User: The target is a pentapeptide repeat protein from Mycobacteriales, possibly just one domain of it: MNWSDQEFSDRDFRDEDLAGLRTERVVFDSCDFSGVNLSESVHAGSAFRNCRFERATLWHSTFRHCSLMGSVFTNCRLRPATFEEVDFSLAVLGGADLRGLDLSGCRLREVSLVEADLRKAVLRGADLSGVRTQGTRLEEADLRGARIDPTLWTTAALRGAKIDVPQALAFAAAHGLTLAEG

The starting binder is a nanobody: EVQLLESGGGEVQPGGSLRLSCAASGFTYRVILESWYRQAPGKQREWVSVIWDKLGPYYAESVKGRFTISRDNAKNTLYLQMSSLRAEDTAVYYCVRLVVEPSGKRKVAAVYWGQGTLVTVKP

Structure prediction before any mutation:
Amino acid sequence: MNWSDQEFSDRDFRDEDLAGLRTERVVFDSCDFSGVNLSESVHAGSAFRNCRFERATLWHSTFRHCSLMGSVFTNCRLRPATFEEVDFSLAVLGGADLRGLDLSGCRLREVSLVEADLRKAVLRGADLSGVRTQGTRLEEADLRGARIDPTLWTTAALRGAKIDVPQALAFAAAHGLTLAEG
Amino acid sequence: EVQLLESGGGEVQPGGSLRLSCAASGFTYRVILESWYRQAPGKQREWVSVIWDKLGPYYAESVKGRFTISRDNAKNTLYLQMSSLRAEDTAVYYCVRLVVEPSGKRKVAAVYWGQGTLVTVKP
């Protein structure tokens, strides 16, 4: 199935089998994909704005230059998957299993990652401004170059995460440490 | 309103030099560090250099020996002197500042980013 240059608003796709769907410049606005099978799907320049993906299957899917802005991904199968230059801003990924995903360069502004599992994820250069990270697991994640607010440093689990030098200092400052000459 | 404004980018021949400036305004609280990051087309943003307080400057391995970070406290301006430029140095360069700010009764670290200035090293 190939869809291109179309718009869907307030559509019900619940429990549909859309495995292998290919979209190019398709806009989904406020659509319900709960329980959907989108495994092995490929999306280029498409948008899924304010959509619901509760219990959706997205494994082996590819999103290139897509927007998932404001969409809700609870109890989804999201890995393995490819996300290249994807805007997740305002999305809800609470409790999601995102282990090992490559989200480098993605925009995750104001995303809820509460209780999400991002162990070993690659987040190099990602924009994580405003993310909610209570209970978020980032052990062994690669955070170098990411834009990170102080709250992440104090709320997420970070054992073994890779950080750059300015980020190490930001971490110390977020925990109230004072730089001093010895 | 706090601002970081980068300038000094442009086109340069390989082996050439440029000096980037980052003018800071509206900051009234203690600055912990100042840093440069860069992002080449199609690549992830990466750290370039950092300077803080009386501790020495630090550089990414890829720029060590070619770039020099410095600060003019009177002008509240951070500089990046770039020399021996290579095609791989083509990127948008961002100024970053970490400061201690009040938040209610507590002091917190806050990170500010500039909008960036483009450096193009000609083939």

Which part of the target matters here?

Expert: The site lies toward the target's C-terminus. Helices supply a largely nonpolar surface, including P150, V165, P166, L169, A170, A173 and A174. Nearby loops add L179 and charged residues such as R124, R147, D149, D164 and E181. Numbering is sequential along each chain, with no antibody scheme. All structures and binding outcomes here are computed predictions, not experimental measurements.

User: Tighter or looser binding after changing the binder's K to H at position 54?

Expert: Looser, by prediction. This CDR2 edit trades a long, positive side chain for a shorter, mostly neutral ring. Neither the start nor the mutant can be placed reliably on the target, so contacts offer no explanation. The start remains the working design.

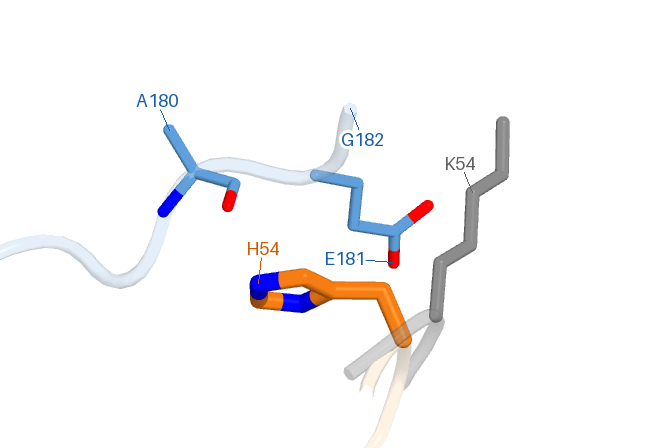
K to H at position 54, with the old side chain gray, the new one orange, and target A180, E181 and G182 blue. Dashes in these pictures mark polar contacts in a single prediction; the description keeps to bonds found in a majority of the models.

User: Does V to W at position 50 leave the target bound more firmly than the working design does?

Expert: No, less firmly in the model. A compact CDR2 side chain becomes a bulky aromatic one that may be hard to accommodate, though the binding geometry is too uncertain to tell. V50 stays.

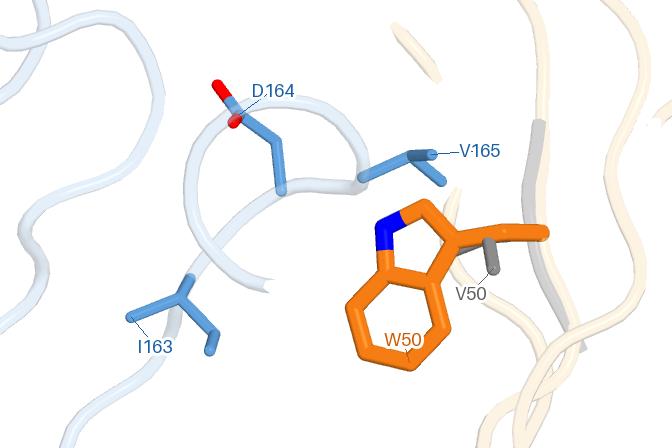
V to W at position 50 near target I163, D164 and V165, with the old binder overlaid on the new pose.

User: Could S to L at position 35, with V to P at position 50, give a tighter hold?

Expert: No, a looser hold is predicted. CDR1 loses a small polar group, and proline removes a backbone hydrogen-bond donor in CDR2. There is still no dependable placement, and neither edit can be blamed alone.

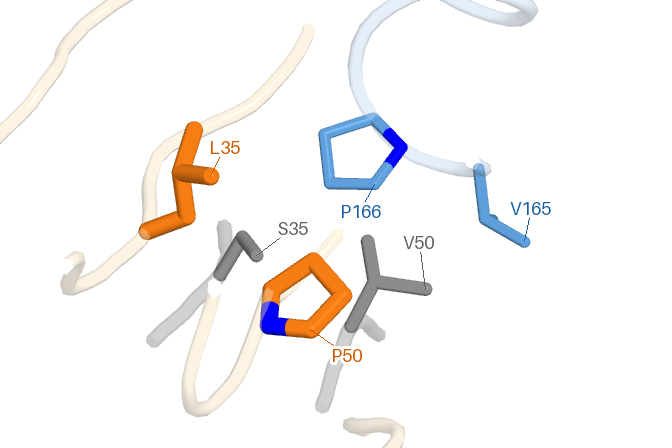
S to L at position 35 and V to P at position 50, near target V165 and P166.

User: R to I at position 30 and K to Y at position 54: keep or toss?

Expert: Toss; predicted binding worsens. CDR1 and CDR2 each exchange a positive charge for a more hydrophobic side chain. How the binder sits remains unclear, and so does the cause.

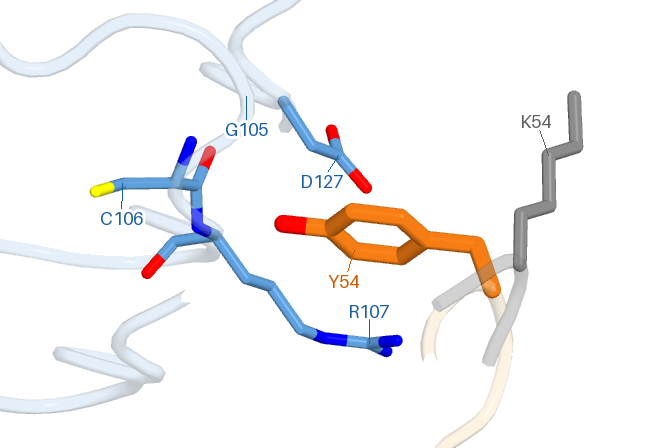
K to Y at position 54 near target G105, C106, R107 and D127, with the old binder overlaid on the new pose.

User: After S to D at position 35 and L to H at position 98, does the nanobody bind more or less avidly?

Expert: Less avidly, the model suggests. The pair adds a negative charge to CDR1 and a polar ring to CDR3, with no trustworthy contacts to interpret. The working design is still the start.

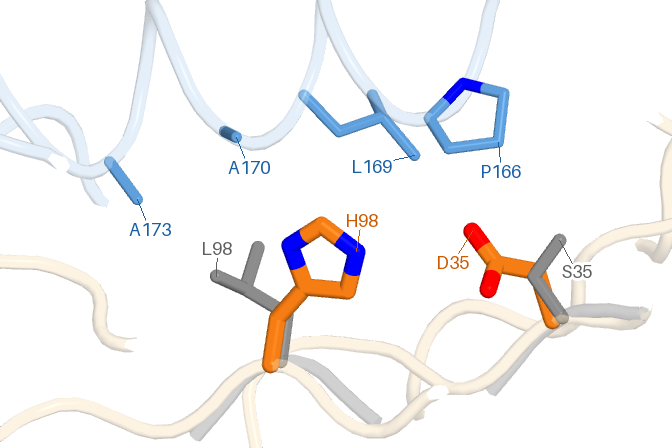
S to D at position 35 and L to H at position 98, near target P166, L169, A170 and A173.

User: Tighter or looser after G to N at position 56 and A to L at position 109?

Expert: Far tighter, by prediction, and the binder now adopts a well-defined position. In CDR2, N56 hydrogen-bonds with target E181, partly through backbone. In CDR3, L109 rests against target P150, A173 and A174. Leucine reaches farther than alanine and plausibly covers this nonpolar patch better, but the edits arrive together and share the credit. Both enter the working design.

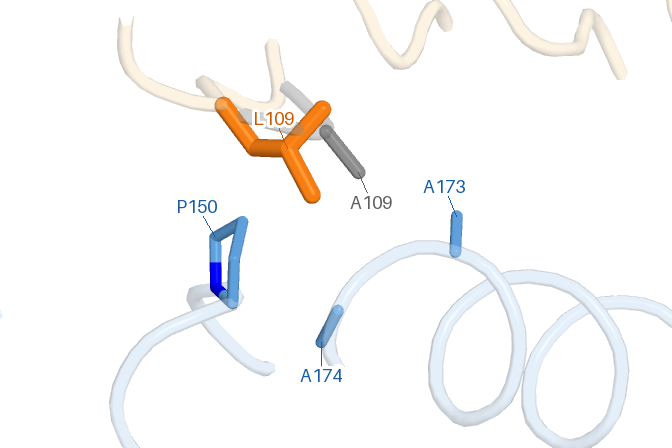
A to L at position 109, with target P150, A173 and A174.

User: I'm curious whether L to P at position 33, with W to R at position 52, leaves the target more firmly bound.

Expert: No, far less firmly in the model. Beforehand, L33 in CDR1 touches target L169, while W52 in CDR2 lies across target L169, A172, A173, T178 and L179. The mutant no longer settles reliably on the target. Proline may distort CDR1, arginine may suit that nonpolar surface poorly, or both.

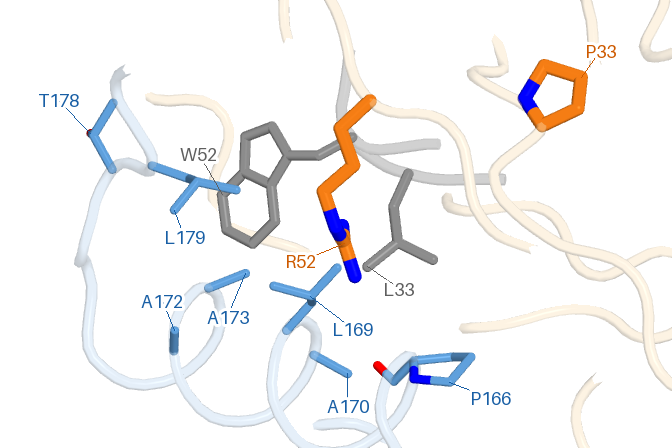
L to P at position 33 and W to R at position 52, overlaid on the earlier pose, near target residues including L169, A173 and L179.

User: Could D to R at position 53 tighten the hold?

Expert: No, the computed hold is looser. Neither residue makes a lasting target contact from this CDR2 position, but the neighboring binder W52 loses touch with target A172. Reversing the charge may disturb the loop, though the contacts do not establish that. D53 stays.

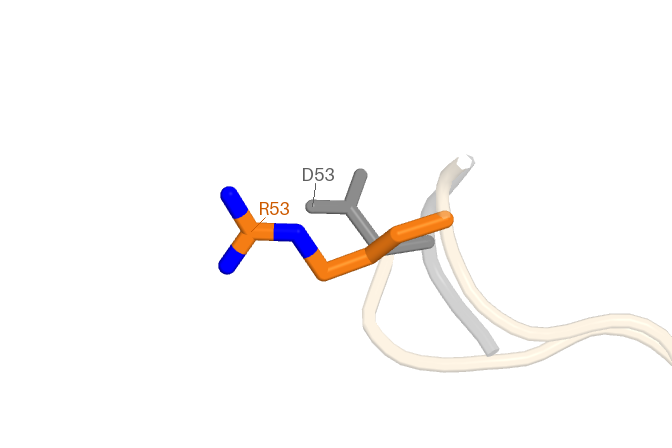
D to R at position 53, with no target residue close enough to draw.

User: L to I at position 55: keep or toss, binding-wise?

Expert: Toss; predicted binding worsens sharply. L55 in CDR2 leans on target L179 and E181, whereas isoleucine keeps no consistent contact. The binder's framework R45 also stops packing against target R147. The two side chains are equal in size, so shape is the likely issue: isoleucine branches right beside the backbone.

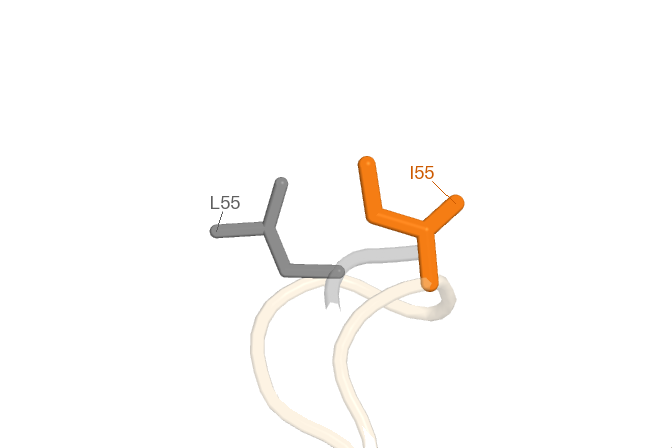
L to I at position 55, with the old binder overlaid on the new pose and no target residue near enough to draw.

User: More or less avid binding after R to G at position 106?

Expert: More avid, the model suggests. This CDR3 position has no stable contact with the target before or after, and binder W52 even loses target A172, so contacts do not explain the gain. Glycine might let the loop bend more comfortably, or shedding a positive charge might help. G106 joins the working design.

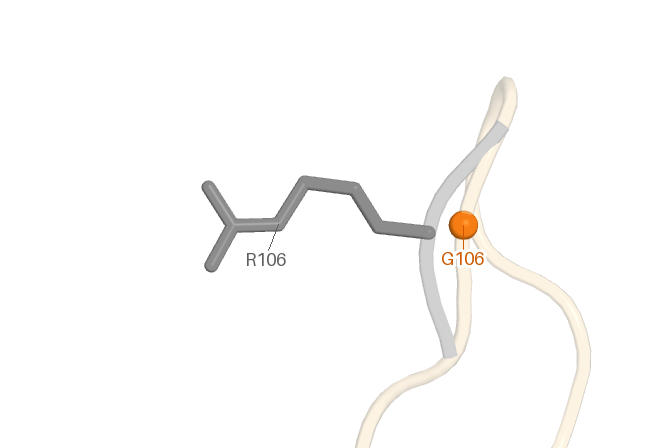
R to G at position 106, with no target residue close enough to draw.

User: Tighter or looser after L to I at both positions 33 and 109?

Expert: Neither, really, by prediction. Binder I33 meets target L169 as leucine does. Binder I109 retains target P150 but gives up A173 and A174, so the pair appears to tolerate less coverage of that patch. The working design keeps both leucines.

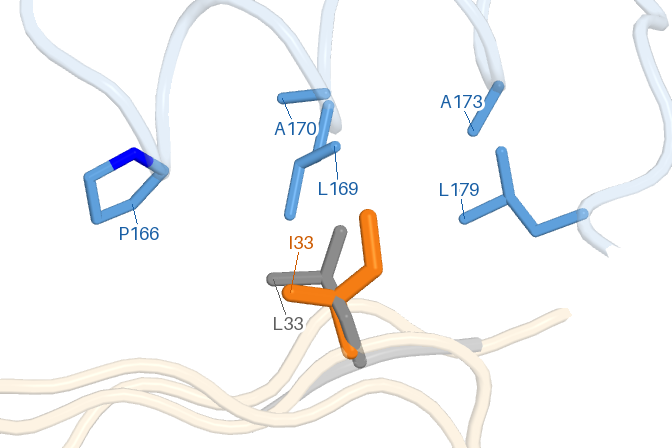
L to I at position 33, with target P166, L169, A170, A173 and L179.

User: Is the target bound more firmly with L to G at position 33 and W to F at position 52?

Expert: No, far less firmly in the model. Binder G33 loses the contact with target L169, and F52 meets target V165 instead of L169 and L179. Elsewhere, binder V50 parts from target L169, and binder V111 from target D149. Uncovering L169 is a plausible cause, although the two edits cannot be separated here.

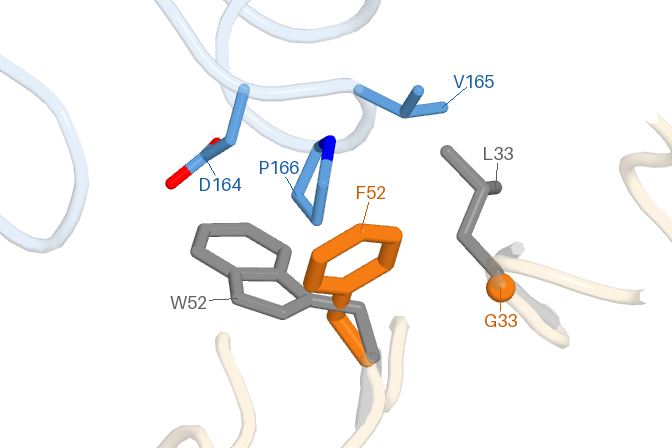
L to G at position 33 and W to F at position 52 near target D164, V165 and P166, with the old binder overlaid on the new pose.

User: Could W to T at position 52, on its own, give a tighter hold?

Expert: No, the predicted hold stays similar. Binder W52 lies against target L169 and L179, while threonine only grazes L169. A large ring thus seems dispensable. That casts suspicion on position 33 in the paired mutants with arginine or phenylalanine here, without clearing either of those replacements. W52 stays.

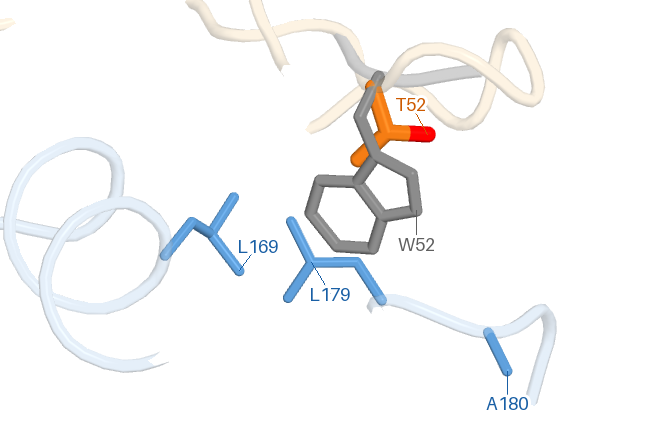
W to T at position 52, with target L169, L179 and A180.

User: S to V at position 35 and L to W at position 109: keep or toss?

Expert: Toss; computed binding worsens. Binder V35 touches target P166 as serine does, and W109 keeps target P150 and A173 but loses A174. Binder W52 regains target A172, while binder V111 leaves target D149. Tryptophan may be too bulky for the patch, or valine may fit less well than serine.

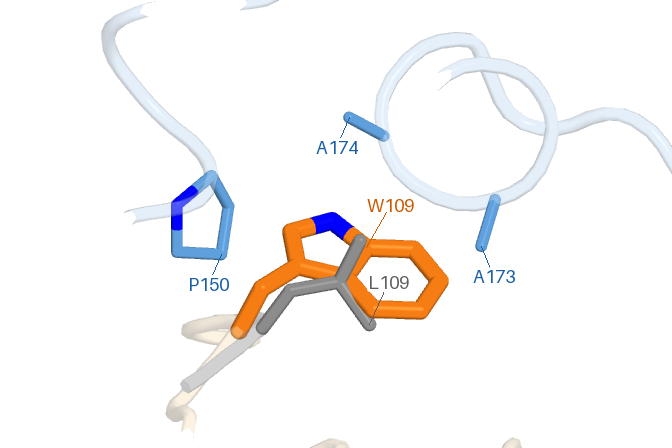
L to W at position 109, with target P150, A173 and A174.

User: After L to Y at position 55, is binding more or less avid?

Expert: Apparently neither; predicted binding looks unchanged. Both side chains rest against target E181. Tyrosine, like leucine, has no branch at its first side-chain carbon, which may be why it is tolerated where isoleucine is not. The working design retains L55.

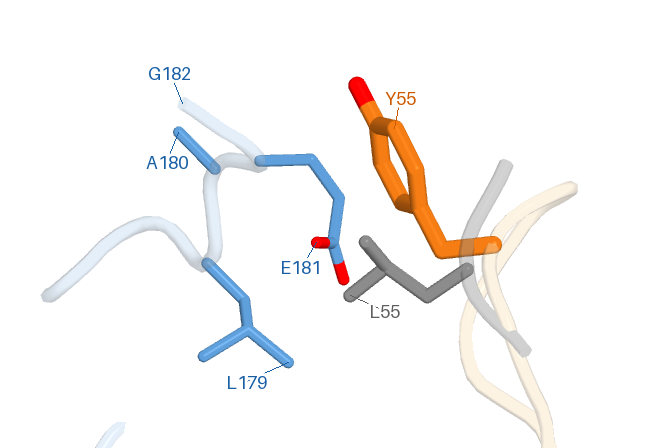
L to Y at position 55, with target L179, A180, E181 and G182.

User: Tighter or looser after I to V at position 32 and L to Y at position 33?

Expert: Neither, in the model. In CDR1, I32 brushes target A173 and L179, and valine brushes only A173. Binder Y33 keeps target L169 and adds P166 and A170, while binder V111 loses target D149. There seems to be room for a ring at position 33, but the pair brings no net gain and is not carried forward.

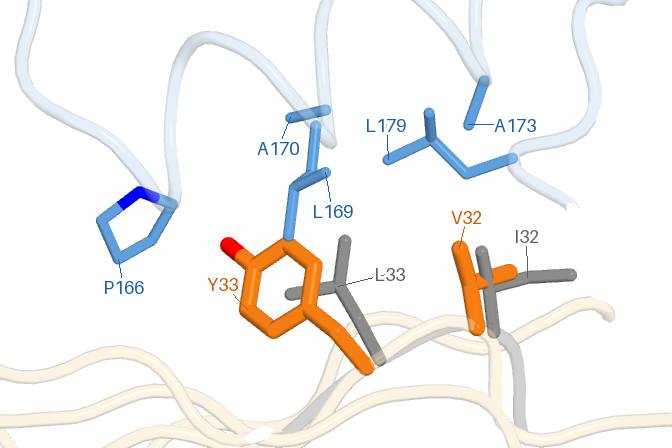
I to V at position 32 and L to Y at position 33, with target P166, L169, A170, A173 and L179.

User: Does L to P at position 55 leave the target more firmly bound?

Expert: No, far less firmly, by prediction. Leucine's contact with target E181 disappears, and proline makes no lasting replacement. Proline and isoleucine both restrict the backbone more than leucine or tyrosine, so CDR2 may need a shape here that they disfavor.

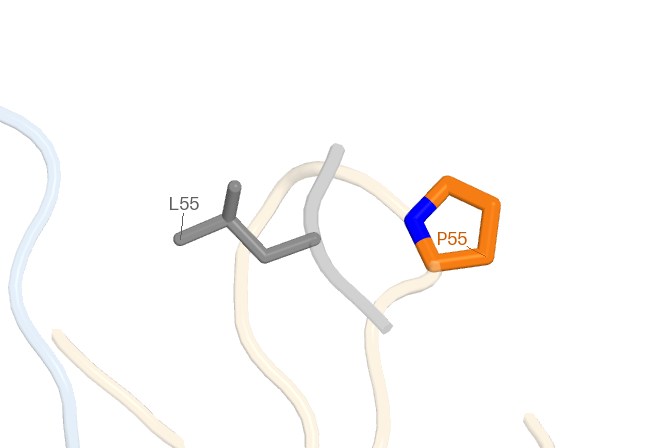
L to P at position 55, with the old binder overlaid on the new pose and no target residue near enough to draw.

User: Could L to M at position 98 give the binder a tighter hold?

Expert: No, the modelled hold stays similar. L98 in CDR3 touches target A170, and flexible methionine also reaches P150 and A173. Binder W52 picks up target A172 and L177, while binder V111 loses target D149. Broader contact does not by itself improve predicted binding, and L98 stays.

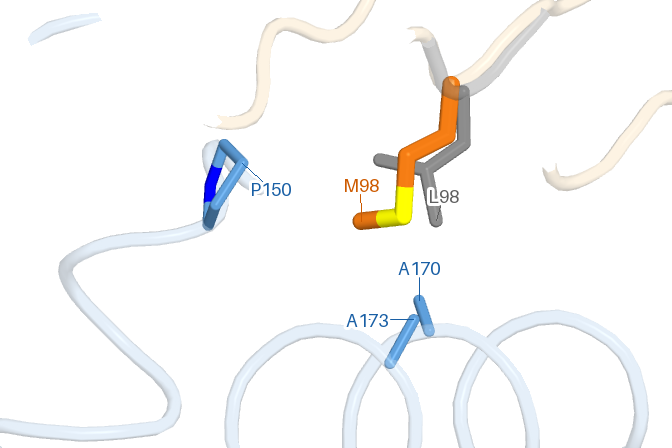
L to M at position 98, with target P150, A170 and A173.

User: Which design comes out best overall?

Expert: The one with G to N at position 56, R to G at position 106 and A to L at position 109. It is predicted to bind far better than the start, with a confidently modelled interface: EVQLLESGGGEVQPGGSLRLSCAASGFTYRVILESWYRQAPGKQREWVSVIWDKLNPYYAESVKGRFTISRDNAKNTLYLQMSSLRAEDTAVYYCVRLVVEPSGKGKVLAVYWGQGTLVTVKP

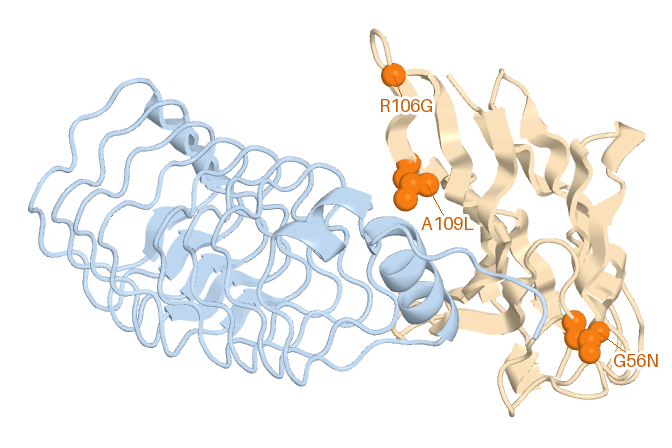
The whole final complex, with the target pale blue, the binder pale orange and side chains that differ from the start as orange spheres.

User: What does this target want from a binder?

Expert: The predictions favor nonpolar cover for its helices. Binder L33, V50 and W52 surround target L169, while binder S35 and V50 meet target P166. From CDR3, L98 meets target A170, L109 covers target P150, A173 and A174, and V111 lies against target D149 and P150.

The binder's framework also takes part, though no mutant tests it. Y37 hydrogen-bonds to target D164, W47 lies along target D164 to P166, Q44 and R45 hydrogen-bond to the target's loop backbone, and W113 rests on target R147.

On the binder, the predictions favor a sizable hydrophobic residue at position 33, leucine or tyrosine at 55 beside target E181, glycine over arginine at 106, and leucine or isoleucine at 109. Position 52 accepts threonine as well as tryptophan. N56 accompanies the largest gain, although its hydrogen bonds to target E181 are not among the best design's contacts.

They disfavor isoleucine or proline at 55 and arginine at 53, as well as tryptophan at 50 and histidine at 54 in the starting design. Glycine or proline at 33, tryptophan at 109 and replacements for S35 also look worth avoiding, though that evidence comes only from paired edits.